# Single swaps in a minibinder against a Vibrio ribosome recycling factor family protein

An arginine in a target loop, contacted by two binder helices at once, was the most distinctive residue of this site. The target was a ribosome recycling factor family protein from Vibrio, possibly a single domain of it, and the binder was a 94-residue helical miniprotein. All structures and binding effects described here were computed, and none was measured.

Target sequence: MPKSRTKLQDNPLPDKANEVLTIALPSLIHRIGRLHTQVLKQLALAQQCELKRVRRSRHWQLSGQGEQLAALLRELHASPDAEAIRFVTQKLTVGIEAYQRQTRPNRLVELIRTSPGITLAELVQQTGCTLAEARAAREAHEWQQ

Starting binder sequence: SAFFALLDIFEAEEAAAMARFERRMRRGERPSREEARRAYDALADRMWRRARRKPGLSEAEVERFRGILEESRGEFLGAFRDKFREYRRRGYFQ

Folding the sequences together gives this model.
Amino acid sequence: MPKSRTKLQDNPLPDKANEVLTIALPSLIHRIGRLHTQVLKQLALAQQCELKRVRRSRHWQLSGQGEQLAALLRELHASPDAEAIRFVTQKLTVGIEAYQRQTRPNRLVELIRTSPGITLAELVQQTGCTLAEARAAREAHEWQQ
Amino acid sequence: SAFFALLDIFEAEEAAAMARFERRMRRGERPSREEARRAYDALADRMWRRARRKPGLSEAEVERFRGILEESRGEFLGAFRDKFREYRRRGYFQ
Repeated sequence: MPKSRTKLQDNPLPDKANEVLTIALPSLIHRIGRLHTQVLKQLALAQQCELKRVRRSRHWQLSGQGEQLAALLRELHASPDAEAIRFVTQKLTVGIEAYQRQTRPNRLVELIRTSPGITLAELVQQTGCTLAEARAAREAHEWQQ
Repeated sequence: SAFFALLDIFEAEEAAAMARFERRMRRGERPSREEARRAYDALADRMWRRARRKPGLSEAEVERFRGILEESRGEFLGAFRDKFREYRRRGYFQ
């Protein structure tokens, strides 16, 4: 089998984890009101994300690194205002889906590394990945040994 | 809700109209402010007719939507100008 050295010998460019994602929140105040917009702004700031209005428009943008936006999504689901801000959680879910799909292989490898006895079925159950994704992550982890 | 469904449609229509202007600019065309105004006014008229016919909207919600259409005209034309300036800066026009 060919031996992989790519992880140890690569000089990584800035990775996707540092990339800022921007989620459009059109007509935000009309959808959730000024009070909940302020709540969202405070929650976003706490997760090192930024909520700002697009210049001279009714539209807003929510930006942050992918993991920070994912953490914000979890906080929004747990918020007492979750129903009132459902528009935002729906937009955020869709907006980070590509990021989560692109970073899932690395997250699966890391989960295997931190839980060495984890089975493929447990990977599927815990993460929602396909069996093929779980198998690929197991193989990738083995190549890194 | 019926009101938010109406907003969804309007927002998609706005984005599609702007995307059509951007494609023309990427081809090197210089659409005018008057063309952008006409495109918005046609879009807004279609949305107003849809709002008046939509079941599940209160009178207050229909009036609120009319206000959004009025407010958004300047926003759309401003966005058009900003995009035009951006494509000019990037060298798409001769």

That arginine, Arg58, shared its loop with Arg56 and Ser57. The target's site also included His30 and Arg31 in a helix, Pro26 and His59 in strands, and Ser27 in another loop. The binder faced it with helices 1 and 3. Each step made one swap in the reference, meaning the best design up to that point, and was judged against it.

Step 1. F4H replaced binder Phe4, which lay against target Arg31 from the beginning of helix 1. Predicted binding was essentially unchanged, and Phe4 was kept. The histidine preserved the contact and added a hydrogen bond to the Arg31 backbone. Either flat ring seemed able to cover the arginine, and the extra bond brought no evident gain.

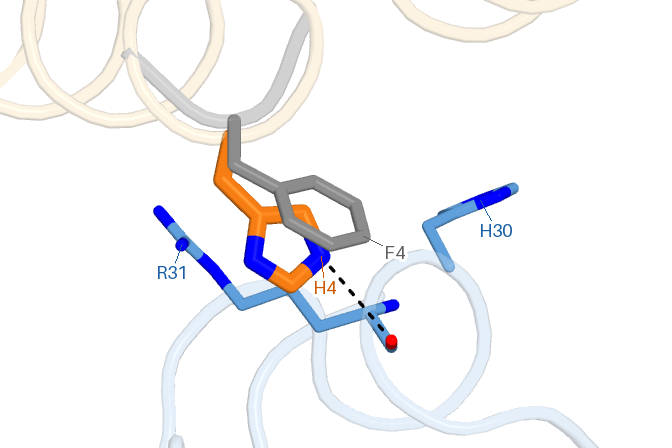
F4H beside target His30 and Arg31, with the old side chain in gray, the new one in orange and target residues in blue. In every panel, a dashed line is a polar contact in that particular model; the text counts only contacts that most of the models share.

Step 2. E11K reversed the charge of binder Glu11 in helix 1, which touched target Pro26, hydrogen-bonded to Ser27 and formed a salt bridge with Arg31. The variant was a much poorer predicted binder and was discarded. It could not be placed on the target with confidence. Lysine probably both forfeited the salt bridge and brought a repelling charge toward the site's arginines.

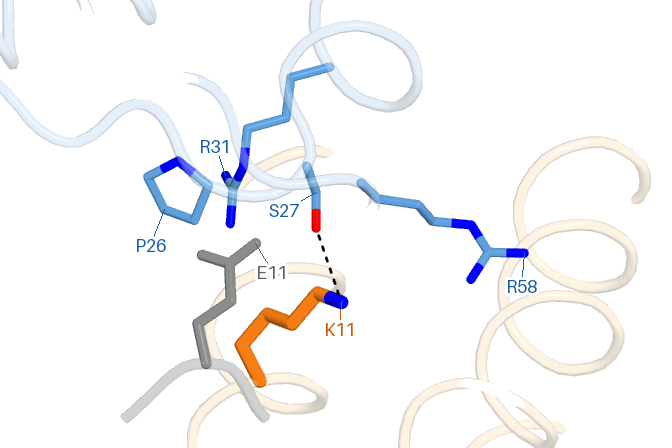
E11K with target Pro26, Ser27, Arg31 and Arg58.

Step 3. E11W put tryptophan in place of the same glutamate, the partner of target Pro26, Ser27 and Arg31. Predicted binding was greatly reduced, so the reference stood. No reliable model of the complex emerged. An indole cannot form a salt bridge, and it may also have been too bulky for this polar spot.

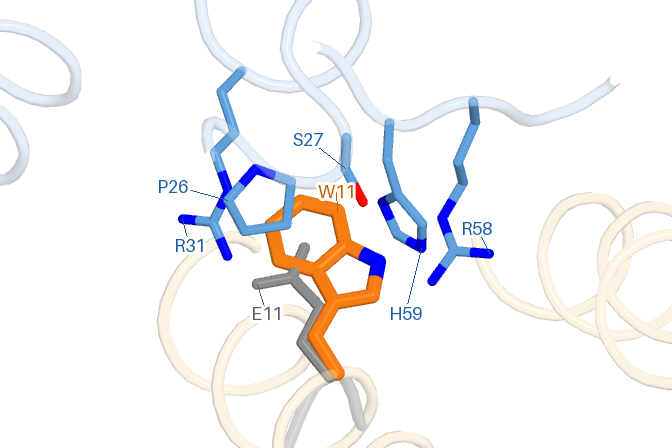
E11W laid onto the reference pose, with target Pro26, Ser27, Arg31, Arg58 and His59.

Step 4. L7F exchanged binder Leu7, a helix 1 residue resting on target Arg31, for phenylalanine. This gave a far poorer predicted binder, and leucine stayed. The variant's position on the target was uncertain. Since both side chains are hydrophobic, the likely difficulty was the greater size and rigidity of the ring.

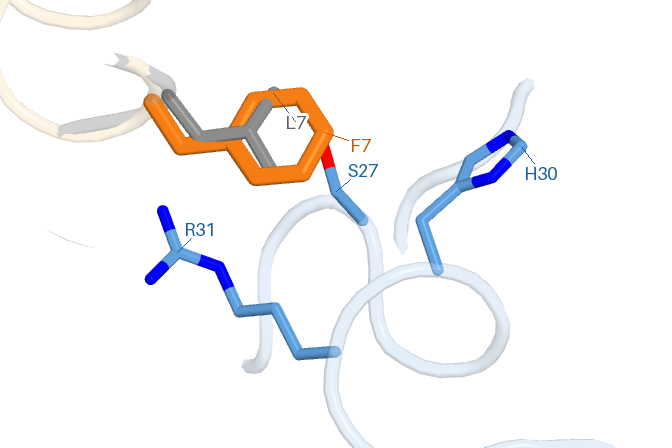
L7F near target Ser27, His30 and Arg31.

Step 5. E11F introduced phenylalanine where binder Glu11 met target Pro26, Ser27 and Arg31. Predicted binding was sharply reduced, and the swap was dropped. The model gave no trustworthy contacts. Lysine, tryptophan and phenylalanine all lacked the carboxylate, which suggested that the acid mattered here, although all three were also larger than glutamate.

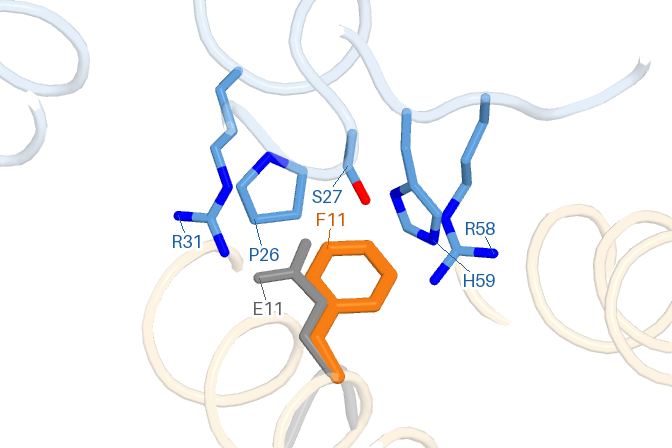
E11F superimposed on the reference pose, with target Pro26, Ser27, Arg31, Arg58 and His59.

Step 6. E11D removed one methylene from the binder glutamate that engaged target Pro26, Ser27 and Arg31. The variant was a better predicted binder and became the reference. Asp11 retained all three interactions and added a salt bridge to target Arg58, while binder Ile68 lost its contact with that arginine. The shorter side chain apparently held its charge where Arg31 and Arg58 could share it.

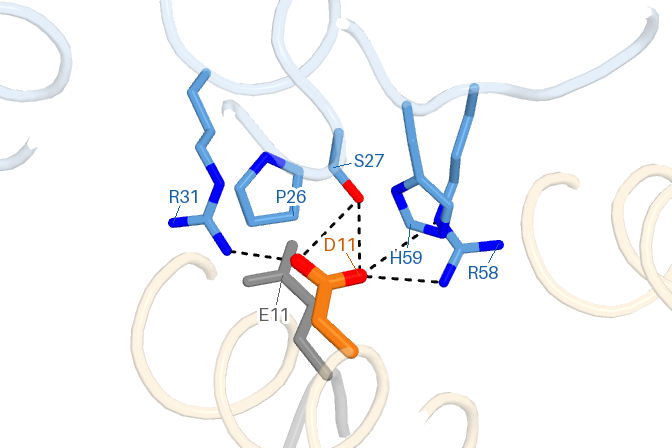
E11D among target Pro26, Ser27, Arg31, Arg58 and His59.

Step 7. R64K altered binder Arg64 in helix 3, which hydrogen-bonded to the backbone of target His30. Predicted binding stayed about the same, and Arg64 was retained. Lysine only grazed His30, so the lost hydrogen bond probably contributed little.

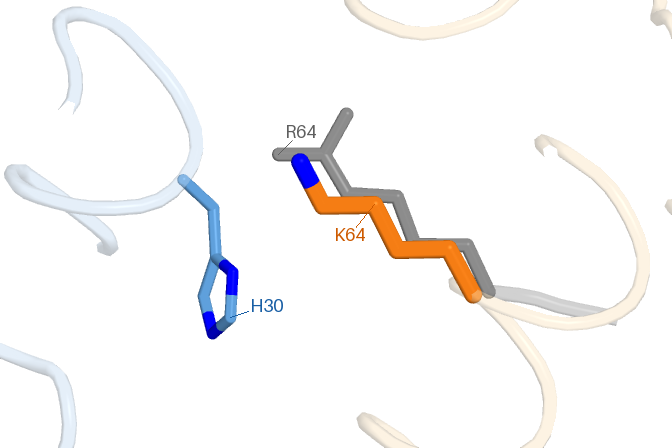
R64K next to target His30.

Step 8. E14D shortened binder Glu14 in helix 1, which formed a salt bridge with target Arg58 and a hydrogen bond with His59. Predicted binding was strongly reduced, leaving the reference as it was. No dependable binding arrangement was found. Aspartate carried the same charge but may have fallen short of these partners. The shortening that suited position 11 thus did not transfer to a position one helical turn away.

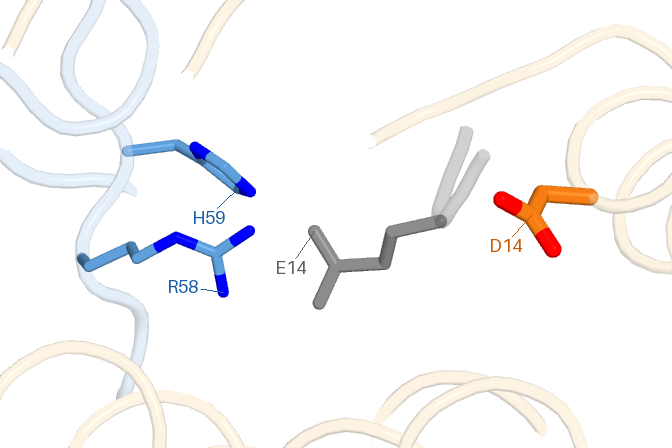
E14D laid onto the reference pose, with target Arg58 and His59.

Step 9. I68A trimmed binder Ile68, which leaned on target His30 from helix 3. The result was a poorer predicted binder and was not carried forward. Ala68 still touched His30, and binder Leu7 and Asp11 gained contacts with target His30 and His59, respectively, but binder Arg64 lost its hydrogen bond to the His30 backbone. Because that bond had seemed dispensable in step 7, thinner hydrophobic cover over His30 was the likelier cause.

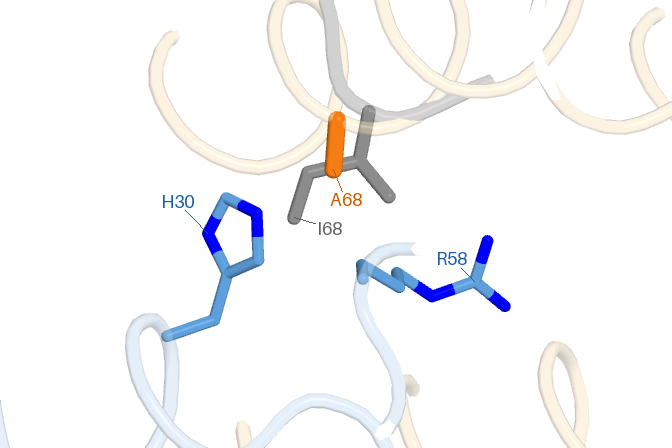
I68A with target His30 and Arg58.

Step 10. G78S added a small polar side chain at binder Gly78 in helix 3, which made only glancing contact with target Arg56. There was no appreciable change in predicted binding, and glycine remained. Serine likewise scarcely reached Arg56, consistent with a position at the rim of the interface.

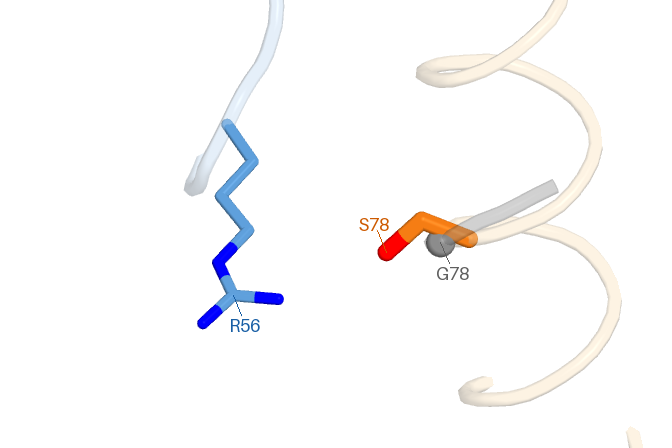
G78S near target Arg56.

Step 11. E75D shortened binder Glu75 in helix 3, which lay along target Arg56 and Ser57 and hydrogen-bonded to the Arg58 backbone. This variant was a much poorer predicted binder and was set aside. Its placement was too uncertain for contacts to explain the result. One possibility was that aspartate held a charged group near the loop without the reach to satisfy it.

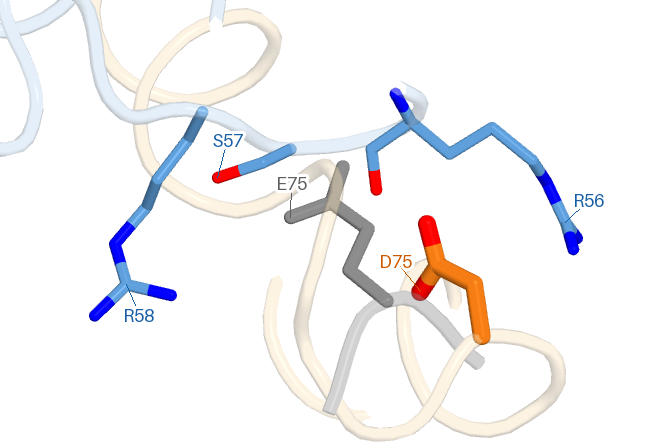
E75D superimposed on the reference pose, with target Arg56, Ser57 and Arg58.

Step 12. E75P substituted proline for that same glutamate, with its contacts to target Arg56, Ser57 and the Arg58 backbone. Predicted binding was improved, and the design carrying E11D/E75P became the reference. Pro75 touched only Ser57, so neither the acid nor its hydrogen bond was required, and the contacts alone did not account for the gain. Proline usually strains a helix, but its compact ring may have fitted against the loop without burying a charge.

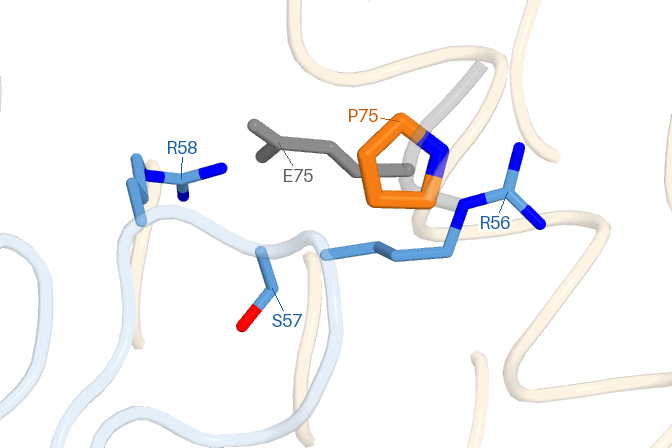
E75P beside target Arg56, Ser57 and Arg58.

Step 13. L7Y placed tyrosine at binder Leu7, which now sat against both Ser27 and Arg31 of the target. Predicted binding was greatly reduced, and the swap was rejected. Tyr7 contacted Ser27 and His30 and made a backbone hydrogen bond with Arg31, but no longer packed against that arginine. As with phenylalanine, a ring seemed a poor match for the space that leucine filled.

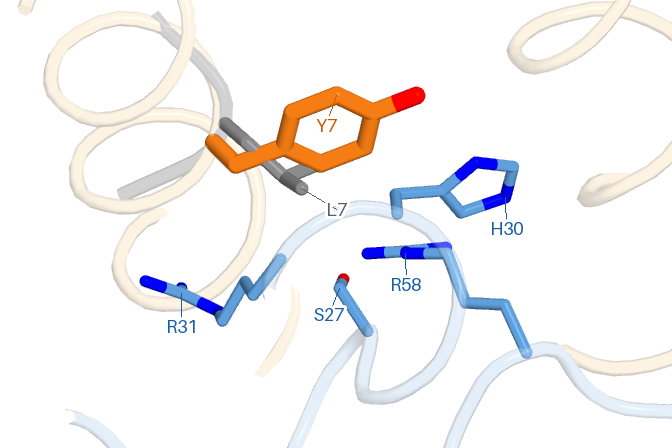
L7Y with the old binder laid onto the new pose, showing target Ser27, His30, Arg31 and Arg58.

Step 14. L7H brought a smaller, polar ring to the position where binder Leu7 touched target Ser27 and Arg31. The variant was a far poorer predicted binder, so Leu7 was kept. The complex could not be modelled convincingly. Three different rings had now fared badly, pointing to a preference for leucine's branched aliphatic shape.

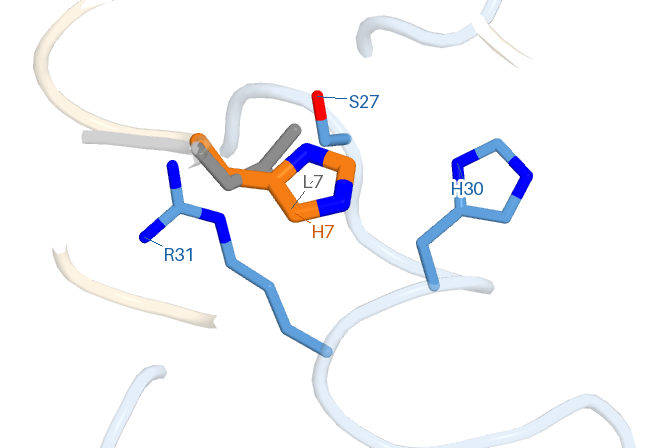
L7H near target Ser27, His30 and Arg31.

Step 15. P75K replaced binder Pro75, which rested on target Ser57, with lysine. Predicted binding was reduced, and proline stayed. Lys75 contacted target Arg56 and Ser57, and binder Asp82 gained a salt bridge with Arg56, but the lysine also came close to the positive charge of target Arg53. That repulsion, or the loss of proline's compact fit, may have outweighed the added contacts.

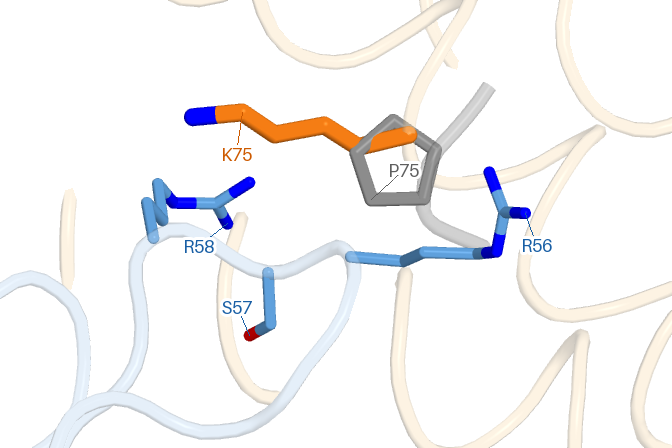
P75K with target Arg56, Ser57 and Arg58.

Step 16. S72G removed the side chain of binder Ser72 in helix 3, a hydrogen-bond partner of target Arg58. Predicted binding was much as before, and the reference kept its serine. Gly72 hardly touched Arg58, while binder Ile68 regained contact with it and binder Arg81 approached the like-charged target Arg55. The hydrogen bond was probably either minor or offset by the restored packing.

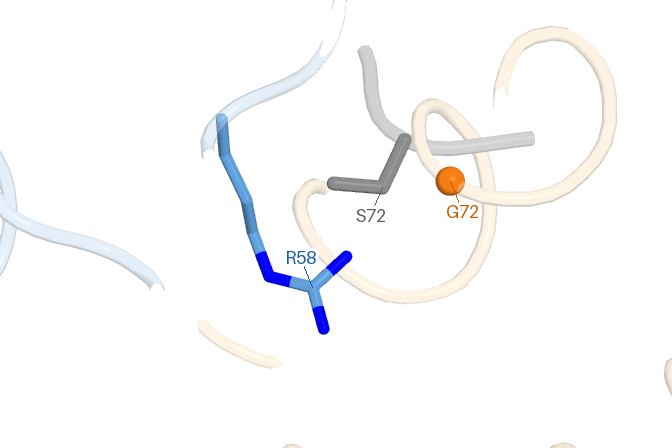
S72G next to target Arg58.

Step 17. D8N converted binder Asp8 in helix 1, which formed a salt bridge with target Arg31, to its neutral amide. The swap yielded a much poorer predicted binder and was not adopted. Asn8 made only a hydrogen bond to Arg31, and the binder shifted on the target. As the two side chains are nearly equal in size, the missing charge was the most plausible cause.

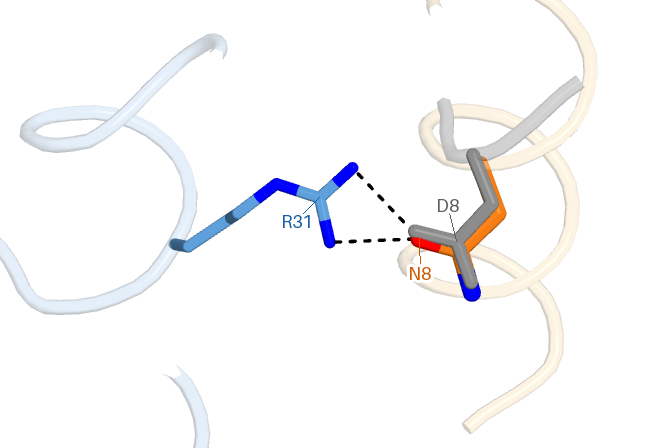
D8N beside target Arg31.

The best design overall was the reference established in step 12, carrying E11D/E75P. It was a far better predicted binder than the starting design, and its interface was modelled with confidence.

Final binder sequence: SAFFALLDIFDAEEAAAMARFERRMRRGERPSREEARRAYDALADRMWRRARRKPGLSEAEVERFRGILEESRGPFLGAFRDKFREYRRRGYFQ

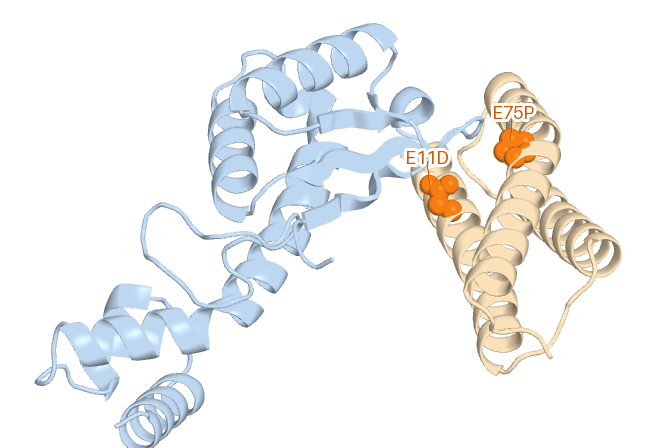
The whole final complex, with the target in pale blue, the binder in pale orange and the E11D/E75P side chains as orange spheres.

The predictions favored a binder whose helix 1 met the target's arginines with acids of suitable length: Asp8 for Arg31, Asp11 for both Arg31 and Arg58, and the longer Glu14 for Arg58 and His59. They also favored nonpolar packing around these acids, with binder Leu7 against target Ser27 and Arg31, Ile68 against His30, and Pro75 against Ser57. Binder Phe10 lay against Arg58 but was never varied, and positions 4, 64, 72 and 78 each tolerated the one alternative tried. The changes to avoid, as modelled, were rings at position 7, a neutral amide at 8, basic or aromatic residues at 11, a shorter acid at 14, truncation to alanine at 68, and aspartate or lysine at 75.